Mutating an antibody Fv against a Halobacteriales DUF7344 domain-containing protein

The target was a DUF7344 domain-containing protein from Halobacteriales: MSGRTTGLAAWPSTADDADRLFAALGSASRREALAELGRRDDPAEVADLAASLAESTDRPDDADEVAVRLWHIDLPKLADLGLVTVDYGTRVAELTPDGRHAAAVTARHENGQ

The starting Fv, numbered sequentially along each chain, was: VH: EVQLQESGPSLVKPSQTLSLTCSVTGDSVSNYSWSWIRKFPGNKLEYMGYIRPSVDTYYHPSLKSRISITRDTSKNQYYLQLNSVTTEDTATYYCASRGGDVWGAGTTVTVSS VL: DIVLTQSPATLSVTPGDSVSLSCRASQSVDNDLHWYQQKSHESPRLLIKYAAMLFSGIPSRFSGSGSGTDFTLSINSVETEDFGMYFCQQSEELPATFGGGTKLEIK

The predicted pose of the binder on its target:
Amino acid sequence: MSGRTTGLAAWPSTADDADRLFAALGSASRREALAELGRRDDPAEVADLAASLAESTDRPDDADEVAVRLWHIDLPKLADLGLVTVDYGTRVAELTPDGRHAAAVTARHENGQ
Amino acid sequence: EVQLQESGPSLVKPSQTLSLTCSVTGDSVSNYSWSWIRKFPGNKLEYMGYIRPSVDTYYHPSLKSRISITRDTSKNQYYLQLNSVTTEDTATYYCASRGGDVWGAGTTVTVSS
Amino acid sequence: DIVLTQSPATLSVTPGDSVSLSCRASQSVDNDLHWYQQKSHESPRLLIKYAAMLFSGIPSRFSGSGSGTDFTLSINSVETEDFGMYFCQQSEELPATFGGGTKLEIK
């Protein structure tokens, strides 16, 4: 049974996957958070995520505002969509397997302008 | 399946403190973010605030000086305390999961002399 | 605070009609716009998340569309159990806010 090439390469693969992807991509800040998490192999502290995201602007002092938004808005929504896990005790976020796929799509979308 | 039930007084006098309890069954109160929402006469809804697994809170700015949301993991409950009530606080009060997936049945509180 | 304006305030229809309810935001809320139904003497029920994502257990006759400032909830072939209040809610910015509601009533 050689030549089986289905399933493993394609995400989103279900209507539910597609719905969650579209929900996640509907916000610039969520796309930016997914993309940053996708550039990392390890779980990320919220403060470190915020610092990295703030460096993408001319105003690096925005890191505190970015951290507040990540903690209260963007990460909870990404977790609701099953794309990240958040450890509330340590303030660490990590992509789920579905989140890793969504981050890859987000990176392609950004590059495909 | 998670279920929520509000309890507390139906009548509170002006200047007193309104105290409500939300009893959570089907999962631990420490696993999710939980909110209080109220509906005024005339069908106006107000998102009052929430408490997170990390026990940090968010409160609506108009309520910030007199609201407190807390929880007790041993009783699997979370609470609303609203100080210095006036007749403008007459409403139906709901506990709900932060994302709105699950709601209690609501409890009507009248603030009157 | 982000103000959500729902229109019409009241919509009178016959069962079987298809209808659309409007929600407009005072500034962009991206796709962070959610729809709730509240029937008389019941708590709110989540219908649609993130503008267009149908919540689990909600009939497929409900759908949502829009982004930014203009959003629509559509009900294809209204059933008698659909009469009641409909609220939009934004979660893009704290505090989360609700629209004033649209009452769907029998003609």

All structures and binding verdicts here came from computed predictions, and none was measured.

The first mutant combined VH p.Tyr50Asp, VH p.Pro53Arg and VL p.Ser91Gly, and its predicted binding outlook was strongly negative. In the starting template, VH Tyr50 hydrogen-bonded to target His72, VH Pro53 rested against target Tyr88, and VL Ser91 hydrogen-bonded to target Lys77. The mutant could not be placed reliably, so no single mutation could be blamed.

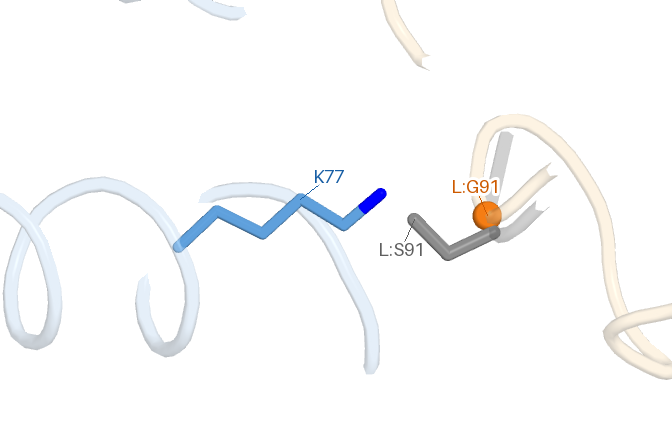
VL p.Ser91Gly near target Lys77, with the old side chain gray, the new one orange and target residues blue. Here and below, any dashes link polar atoms that lie close in one sampled model; some don't hold up in repeat predictions, and the text doesn't count them.

With VH p.Ser54Ile, VL p.Asp30Phe and VL p.Tyr50Met, expected binding was much weaker than the template's. The original residues had touched target Tyr88, Ser27 and the Ala23/Lys77/Leu81 patch, respectively. Methionine could not reproduce VL Tyr50's hydrogen bond to target Asp80, a possible cost, but the modelled complex was too uncertain to tell.

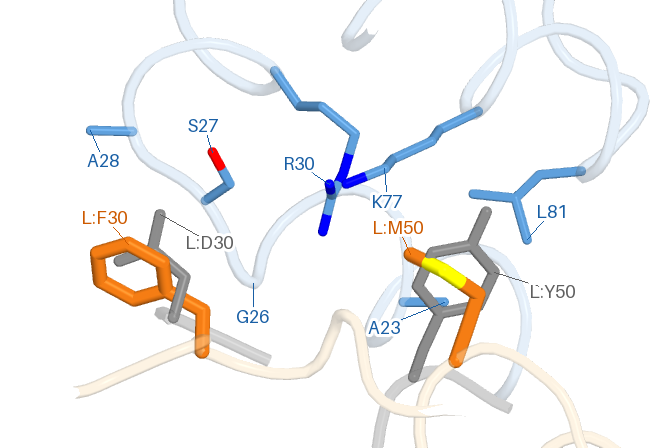
VL p.Tyr50Met and p.Asp30Phe near target Ala23, Ser27, Lys77 and Leu81.

VH p.Tyr50Phe plus VL p.Asp32Asn was predicted to make a poorer binder than the template. Lacking the hydroxyl, VH Phe50 only grazed target His72. VL Asn32 replaced salt bridges to target Arg30 and Lys77 with neutral hydrogen bonds, and VL Tyr50 lost its bond to target Asp80. New contacts along CDR-L1 apparently did not compensate.

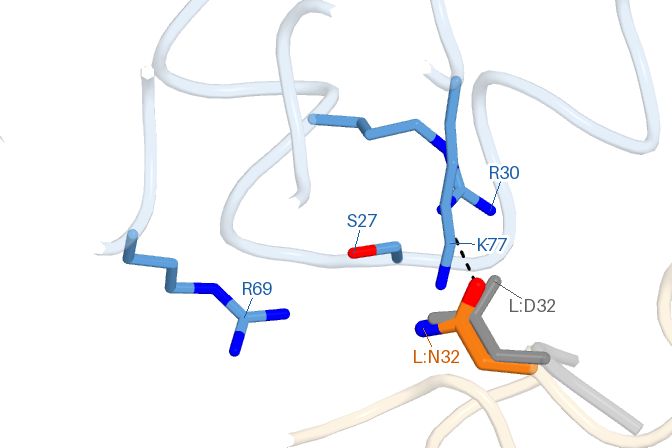
VL p.Asp32Asn near target Arg30 and Lys77.

With VH p.Pro53Asn and VL p.Asp30Gly, the Fv likely ranked far below the template as a binder. The replaced residues had lain against target Tyr88 and Ser27, and no trustworthy arrangement emerged without them. Losing a proline and gaining a glycine may have loosened both loops.

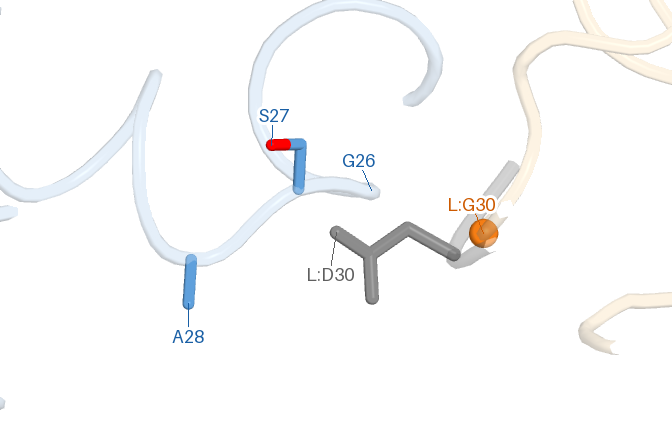
VL p.Asp30Gly near target Gly26, Ser27 and Ala28.

Per the model, VH p.Ser54Gly moved binding upward, and this mutant became the template. The serine in CDR-H2 had sat against target Tyr88, whereas glycine hardly reached it. Contacts did not explain the gain, though glycine may have let the loop turn more comfortably.

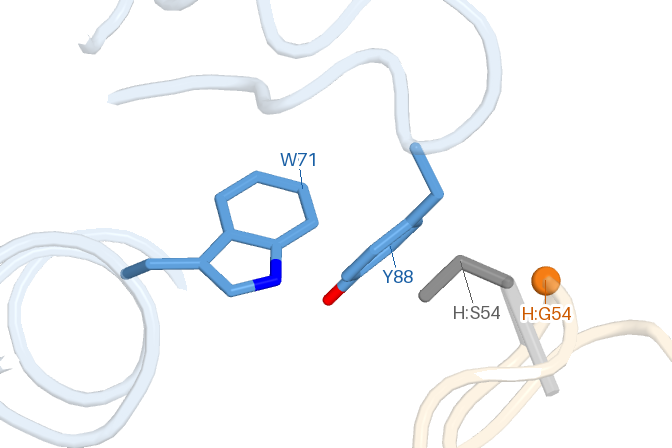
VH p.Ser54Gly near target Trp71 and Tyr88.

For VH p.Gly99Phe with VL p.Met53Leu, the predicted outlook was positive, and both were carried forward. VH Gly99 in CDR-H3 had made no lasting contact, while phenylalanine lay across target Pro76, Lys77 and Asp80. VL Leu53 kept methionine's contact with target Asp19 but lost Leu81. Burying the new ring was a plausible source of the gain, although it was not tested alone. VH Tyr50's bond to target His72 disappeared, so it seemed dispensable.

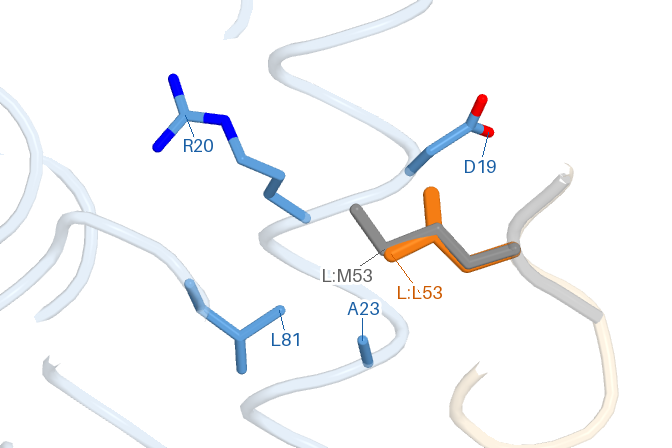
VL p.Met53Leu near target Asp19, Arg20 and Leu81.

For the mutant with VH p.Gly54Arg, VH p.Asp56Ser and VL p.Lys49Arg, expected binding fell far short of the template's. VH Arg54 restored contact with target Tyr88, and VL Arg49 preserved the framework's salt bridge to target Asp80. However, VH Ser56 gave up aspartate's hydrogen bond to target Trp71 and salt bridge to Arg91, while VL Tyr50 lost its bond to Asp80. Those losses probably mattered.

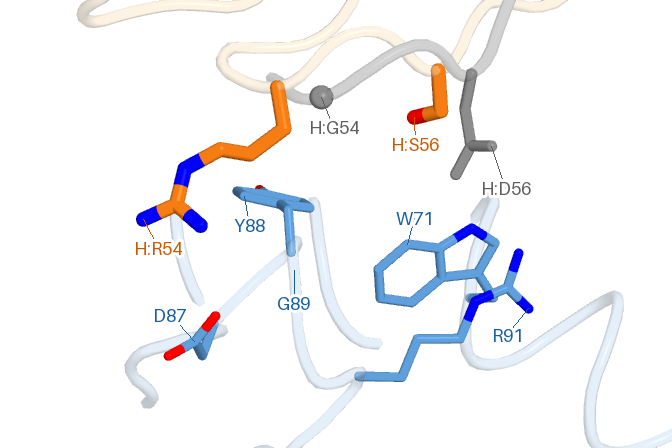
VH p.Gly54Arg and p.Asp56Ser near target Trp71, Tyr88 and Arg91.

Against the template, VH p.Trp34Ile, VH p.Arg52Asp and VL p.Asn31Asp were predicted to leave a poorer binder. Neither residue at VH 34 engaged the target. VH Asp52 touched target Tyr88, abandoning arginine's contact and backbone hydrogen bond with Trp71. VL Asp31 turned a hydrogen bond to target Arg30 into a salt bridge but lost the one to Ala23's backbone.

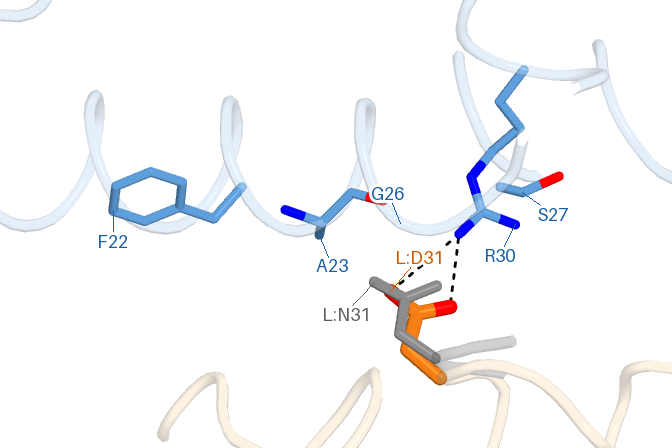
VL p.Asn31Asp near target Ala23, Gly26 and Arg30.

With VL p.Asn31His alone, the Fv likely ranked below the template as a binder. Asparagine had linked target Arg30 and the Ala23 backbone, whereas histidine bonded to the Gly26 backbone instead. VL Tyr50's bond to target Asp80 also went, suggesting that the larger ring disturbed its neighbours.

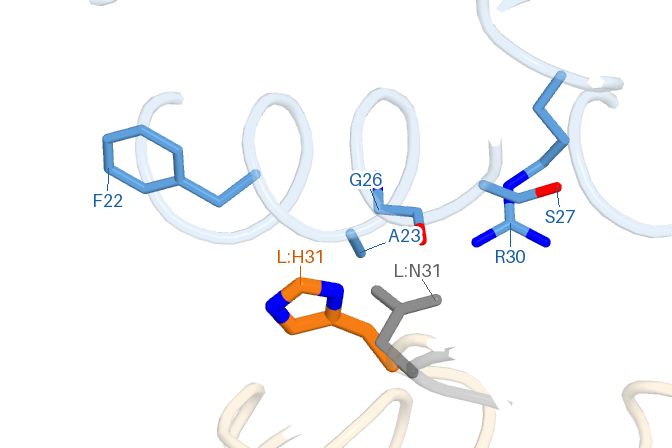
VL p.Asn31His near target Ala23, Gly26 and Arg30.

Modelled binding after VL p.Asn31Asp alone moved sharply downward. Aspartate still touched target Gly26 and formed a salt bridge with Arg30, but the Ala23 bond was gone. An amide can donate a hydrogen bond to a backbone carbonyl and a carboxylate cannot, which likely outweighed the charge pairing. The earlier triple mutant had fallen less, hinting that its VH mutations softened the loss.

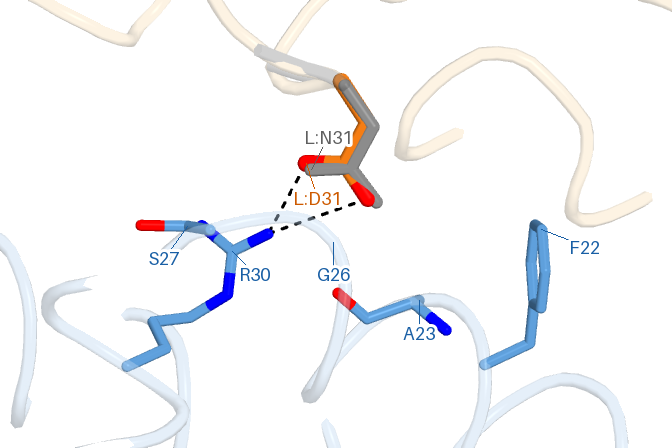
VL p.Asn31Asp near target Phe22, Ala23, Gly26 and Arg30.

VH p.Tyr32Asn, VH p.Arg52Asp and VL p.Ser91Asn together had a positive predicted outlook and formed the new template. VH Asn32 dropped tyrosine's faint contact with target Asp80. VH Asp52 again exchanged target Trp71 for Tyr88, and VH Asp56 lost its Trp71 bond. VL Asn91 held target Lys77 as serine had. Removing a positive charge from the loop facing target Arg91 might have helped, but the contacts offered no clear explanation and no mutation was isolated.

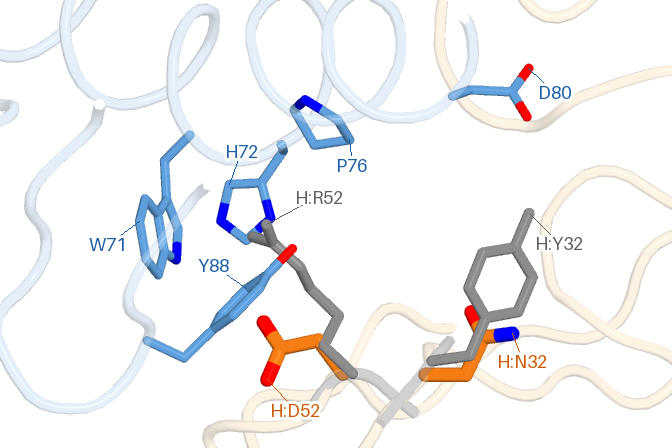
VH p.Arg52Asp and p.Tyr32Asn near target Trp71, Asp80 and Tyr88.

With VH p.Asn31Lys and VH p.Asp101Tyr, expected binding was on par with the template's. VH 31 stayed clear of the target. VH Asp101 had been close to the like-charged target Asp80, and tyrosine replaced that pairing with a hydrogen bond and close contact. VL Lys49 lost its salt bridge to the same aspartate, perhaps cancelling the benefit.

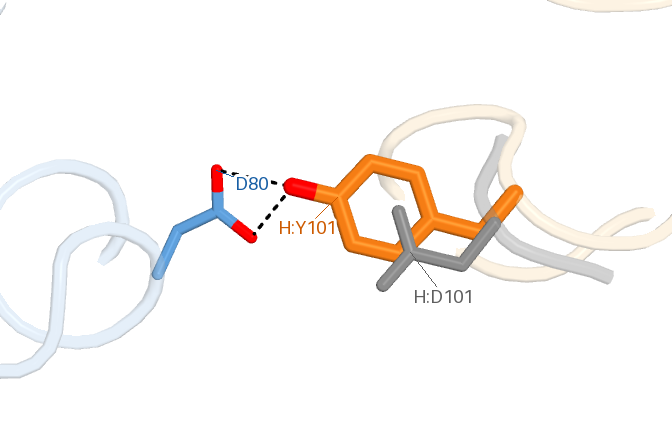
VH p.Asp101Tyr near target Asp80.

VH p.Pro53Met, VL p.Tyr50Asp and VL p.Asn91Trp were predicted to give a poorer binder than the template. VH Met53 still touched target Tyr88. VL Asp50 gained a salt bridge to target Lys77 but surrendered tyrosine's contacts with Ala23 and Leu81 and its bond to Asp80. VL Trp91 leaned on Lys77 without hydrogen-bonding to it. One new ion pair apparently could not cover these losses.

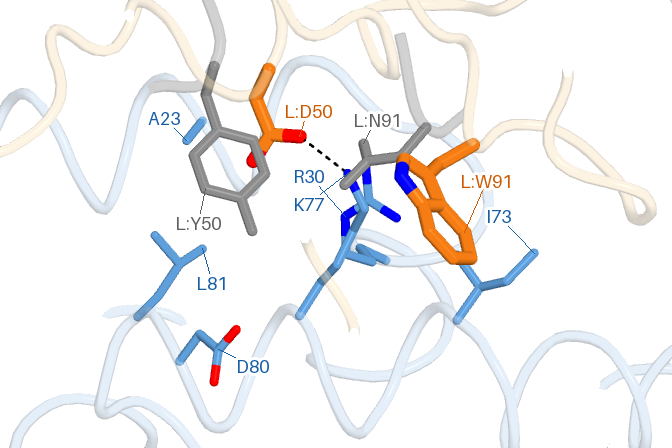
VL p.Tyr50Asp and p.Asn91Trp near target Ala23, Lys77, Asp80 and Leu81.

With VL p.Asp32Trp and VL p.Lys49His, the Fv likely ranked far below the template as a binder. VL Trp32 lay against target Arg30 and Lys77 in place of the salt bridges, and VL His49 no longer engaged target Asp80. VL Asn31 also lost its Arg30 bond. A bulky ring probably suited this charged spot badly, even though VL Glu92 picked up a salt bridge to Arg30.

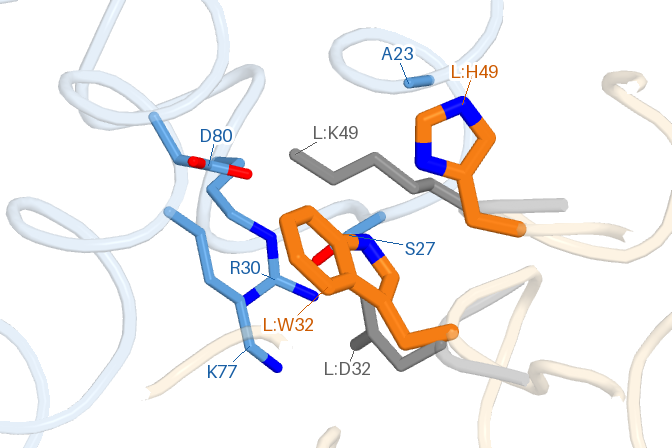
VL p.Asp32Trp and p.Lys49His near target Arg30, Lys77 and Asp80.

Per the model, VH p.Phe99Glu with VL p.Asn31Lys moved binding downward. VH Glu99 lost the ring's contacts with target Pro76 and Lys77 and put a negative charge beside Asp80. VL Lys31 reached target Phe22 and Gly26 but forfeited the bonds to Ala23 and Arg30. Either could have contributed.

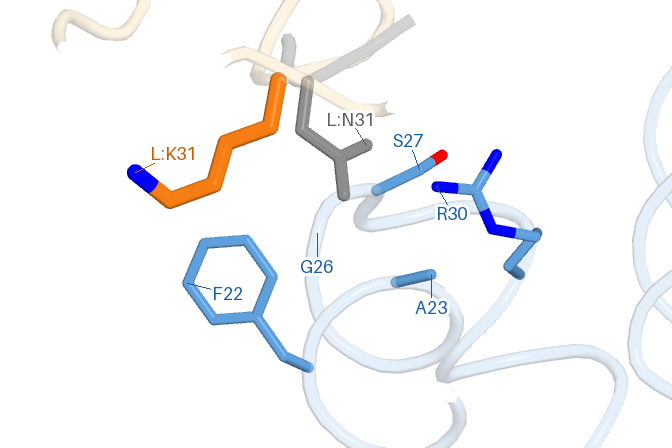
VL p.Asn31Lys near target Phe22, Ala23, Gly26 and Arg30.

For VH p.Asp101Tyr alone, the predicted outlook was neutral. Tyrosine again hydrogen-bonded to target Asp80 while VL Lys49 lost its salt bridge there, suggesting that they competed for one carboxylate. The matching result implied that the earlier VH p.Asn31Lys had done little.

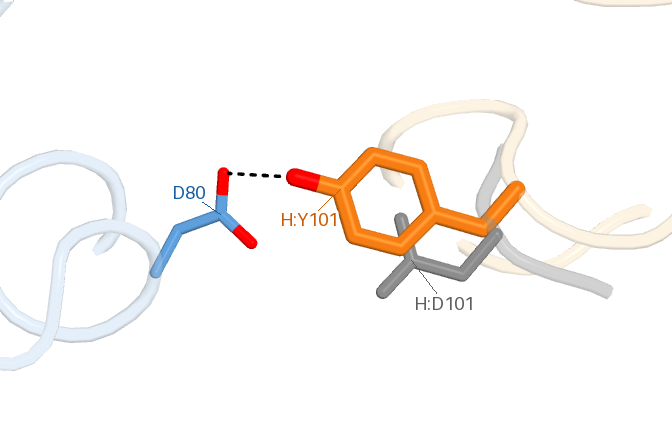
VH p.Asp101Tyr beside target Asp80.

With VL p.Asp32Ser and VL p.Asn91Thr, expected binding roughly matched the template's, and the template stayed. VL Ser32 hydrogen-bonded to target Arg30 and Lys77 in place of salt bridges, and VL Thr91 kept the bonds to Lys77. A charge at VL 32 therefore seemed optional here, so charge loss alone might not explain the earlier p.Asp32Asn mutant.

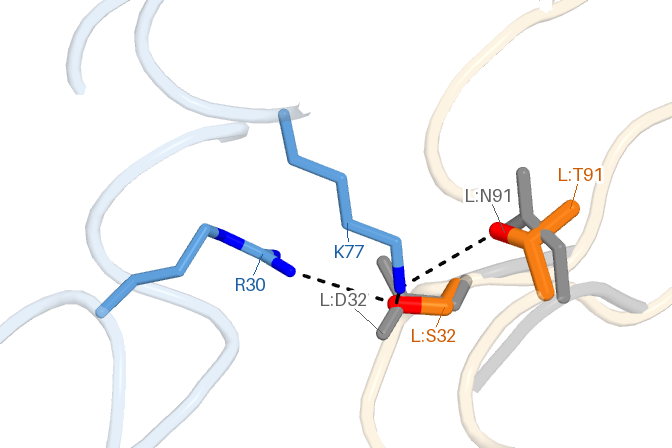
VL p.Asp32Ser and p.Asn91Thr near target Arg30 and Lys77.

The best design overall carried VH p.Tyr32Asn, p.Arg52Asp, p.Ser54Gly and p.Gly99Phe, with VL p.Met53Leu and p.Ser91Asn. It was predicted to bind far better than the starting Fv, with a confidently modelled interface.

Its sequence was: VH: EVQLQESGPSLVKPSQTLSLTCSVTGDSVSNNSWSWIRKFPGNKLEYMGYIDPGVDTYYHPSLKSRISITRDTSKNQYYLQLNSVTTEDTATYYCASRFGDVWGAGTTVTVSS VL: DIVLTQSPATLSVTPGDSVSLSCRASQSVDNDLHWYQQKSHESPRLLIKYAALLFSGIPSRFSGSGSGTDFTLSINSVETEDFGMYFCQQNEELPATFGGGTKLEIK

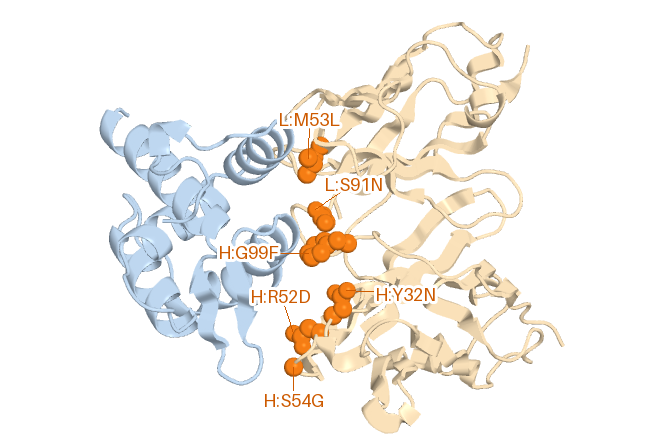
The final complex, with the target pale blue, the Fv pale orange and side chains differing from the start as orange spheres.

The predictions favored an interface centred on target Lys77 and Asp80 and the neighbouring Ala23 to Arg30 stretch. VL Asn31 was the clearest preference, bridging the Ala23 backbone and Arg30. Small polar side chains suited VL 32 (Asp or Ser) and VL 91 (Ser, Asn or Thr) around Lys77. The favored designs also kept VL Tyr50, whose hydroxyl bonded to Asp80, and a partner such as VL Lys49 for that same carboxylate, with VL Glu92 pairing with target Arg69.

On VH, the predictions favored glycine at 54 and, on evidence from combined mutations, an aromatic at 99 over target Pro76 and Lys77, Pro53 against Tyr88, and an acid at 56 facing Arg91. They argued against replacing VL Asn31 and, less firmly, against tryptophan at VL 32 or 91, removing VL Tyr50, or an acid at VH 99. New salt bridges did not rescue predicted binding when well-placed hydrogen bonds were lost along with them.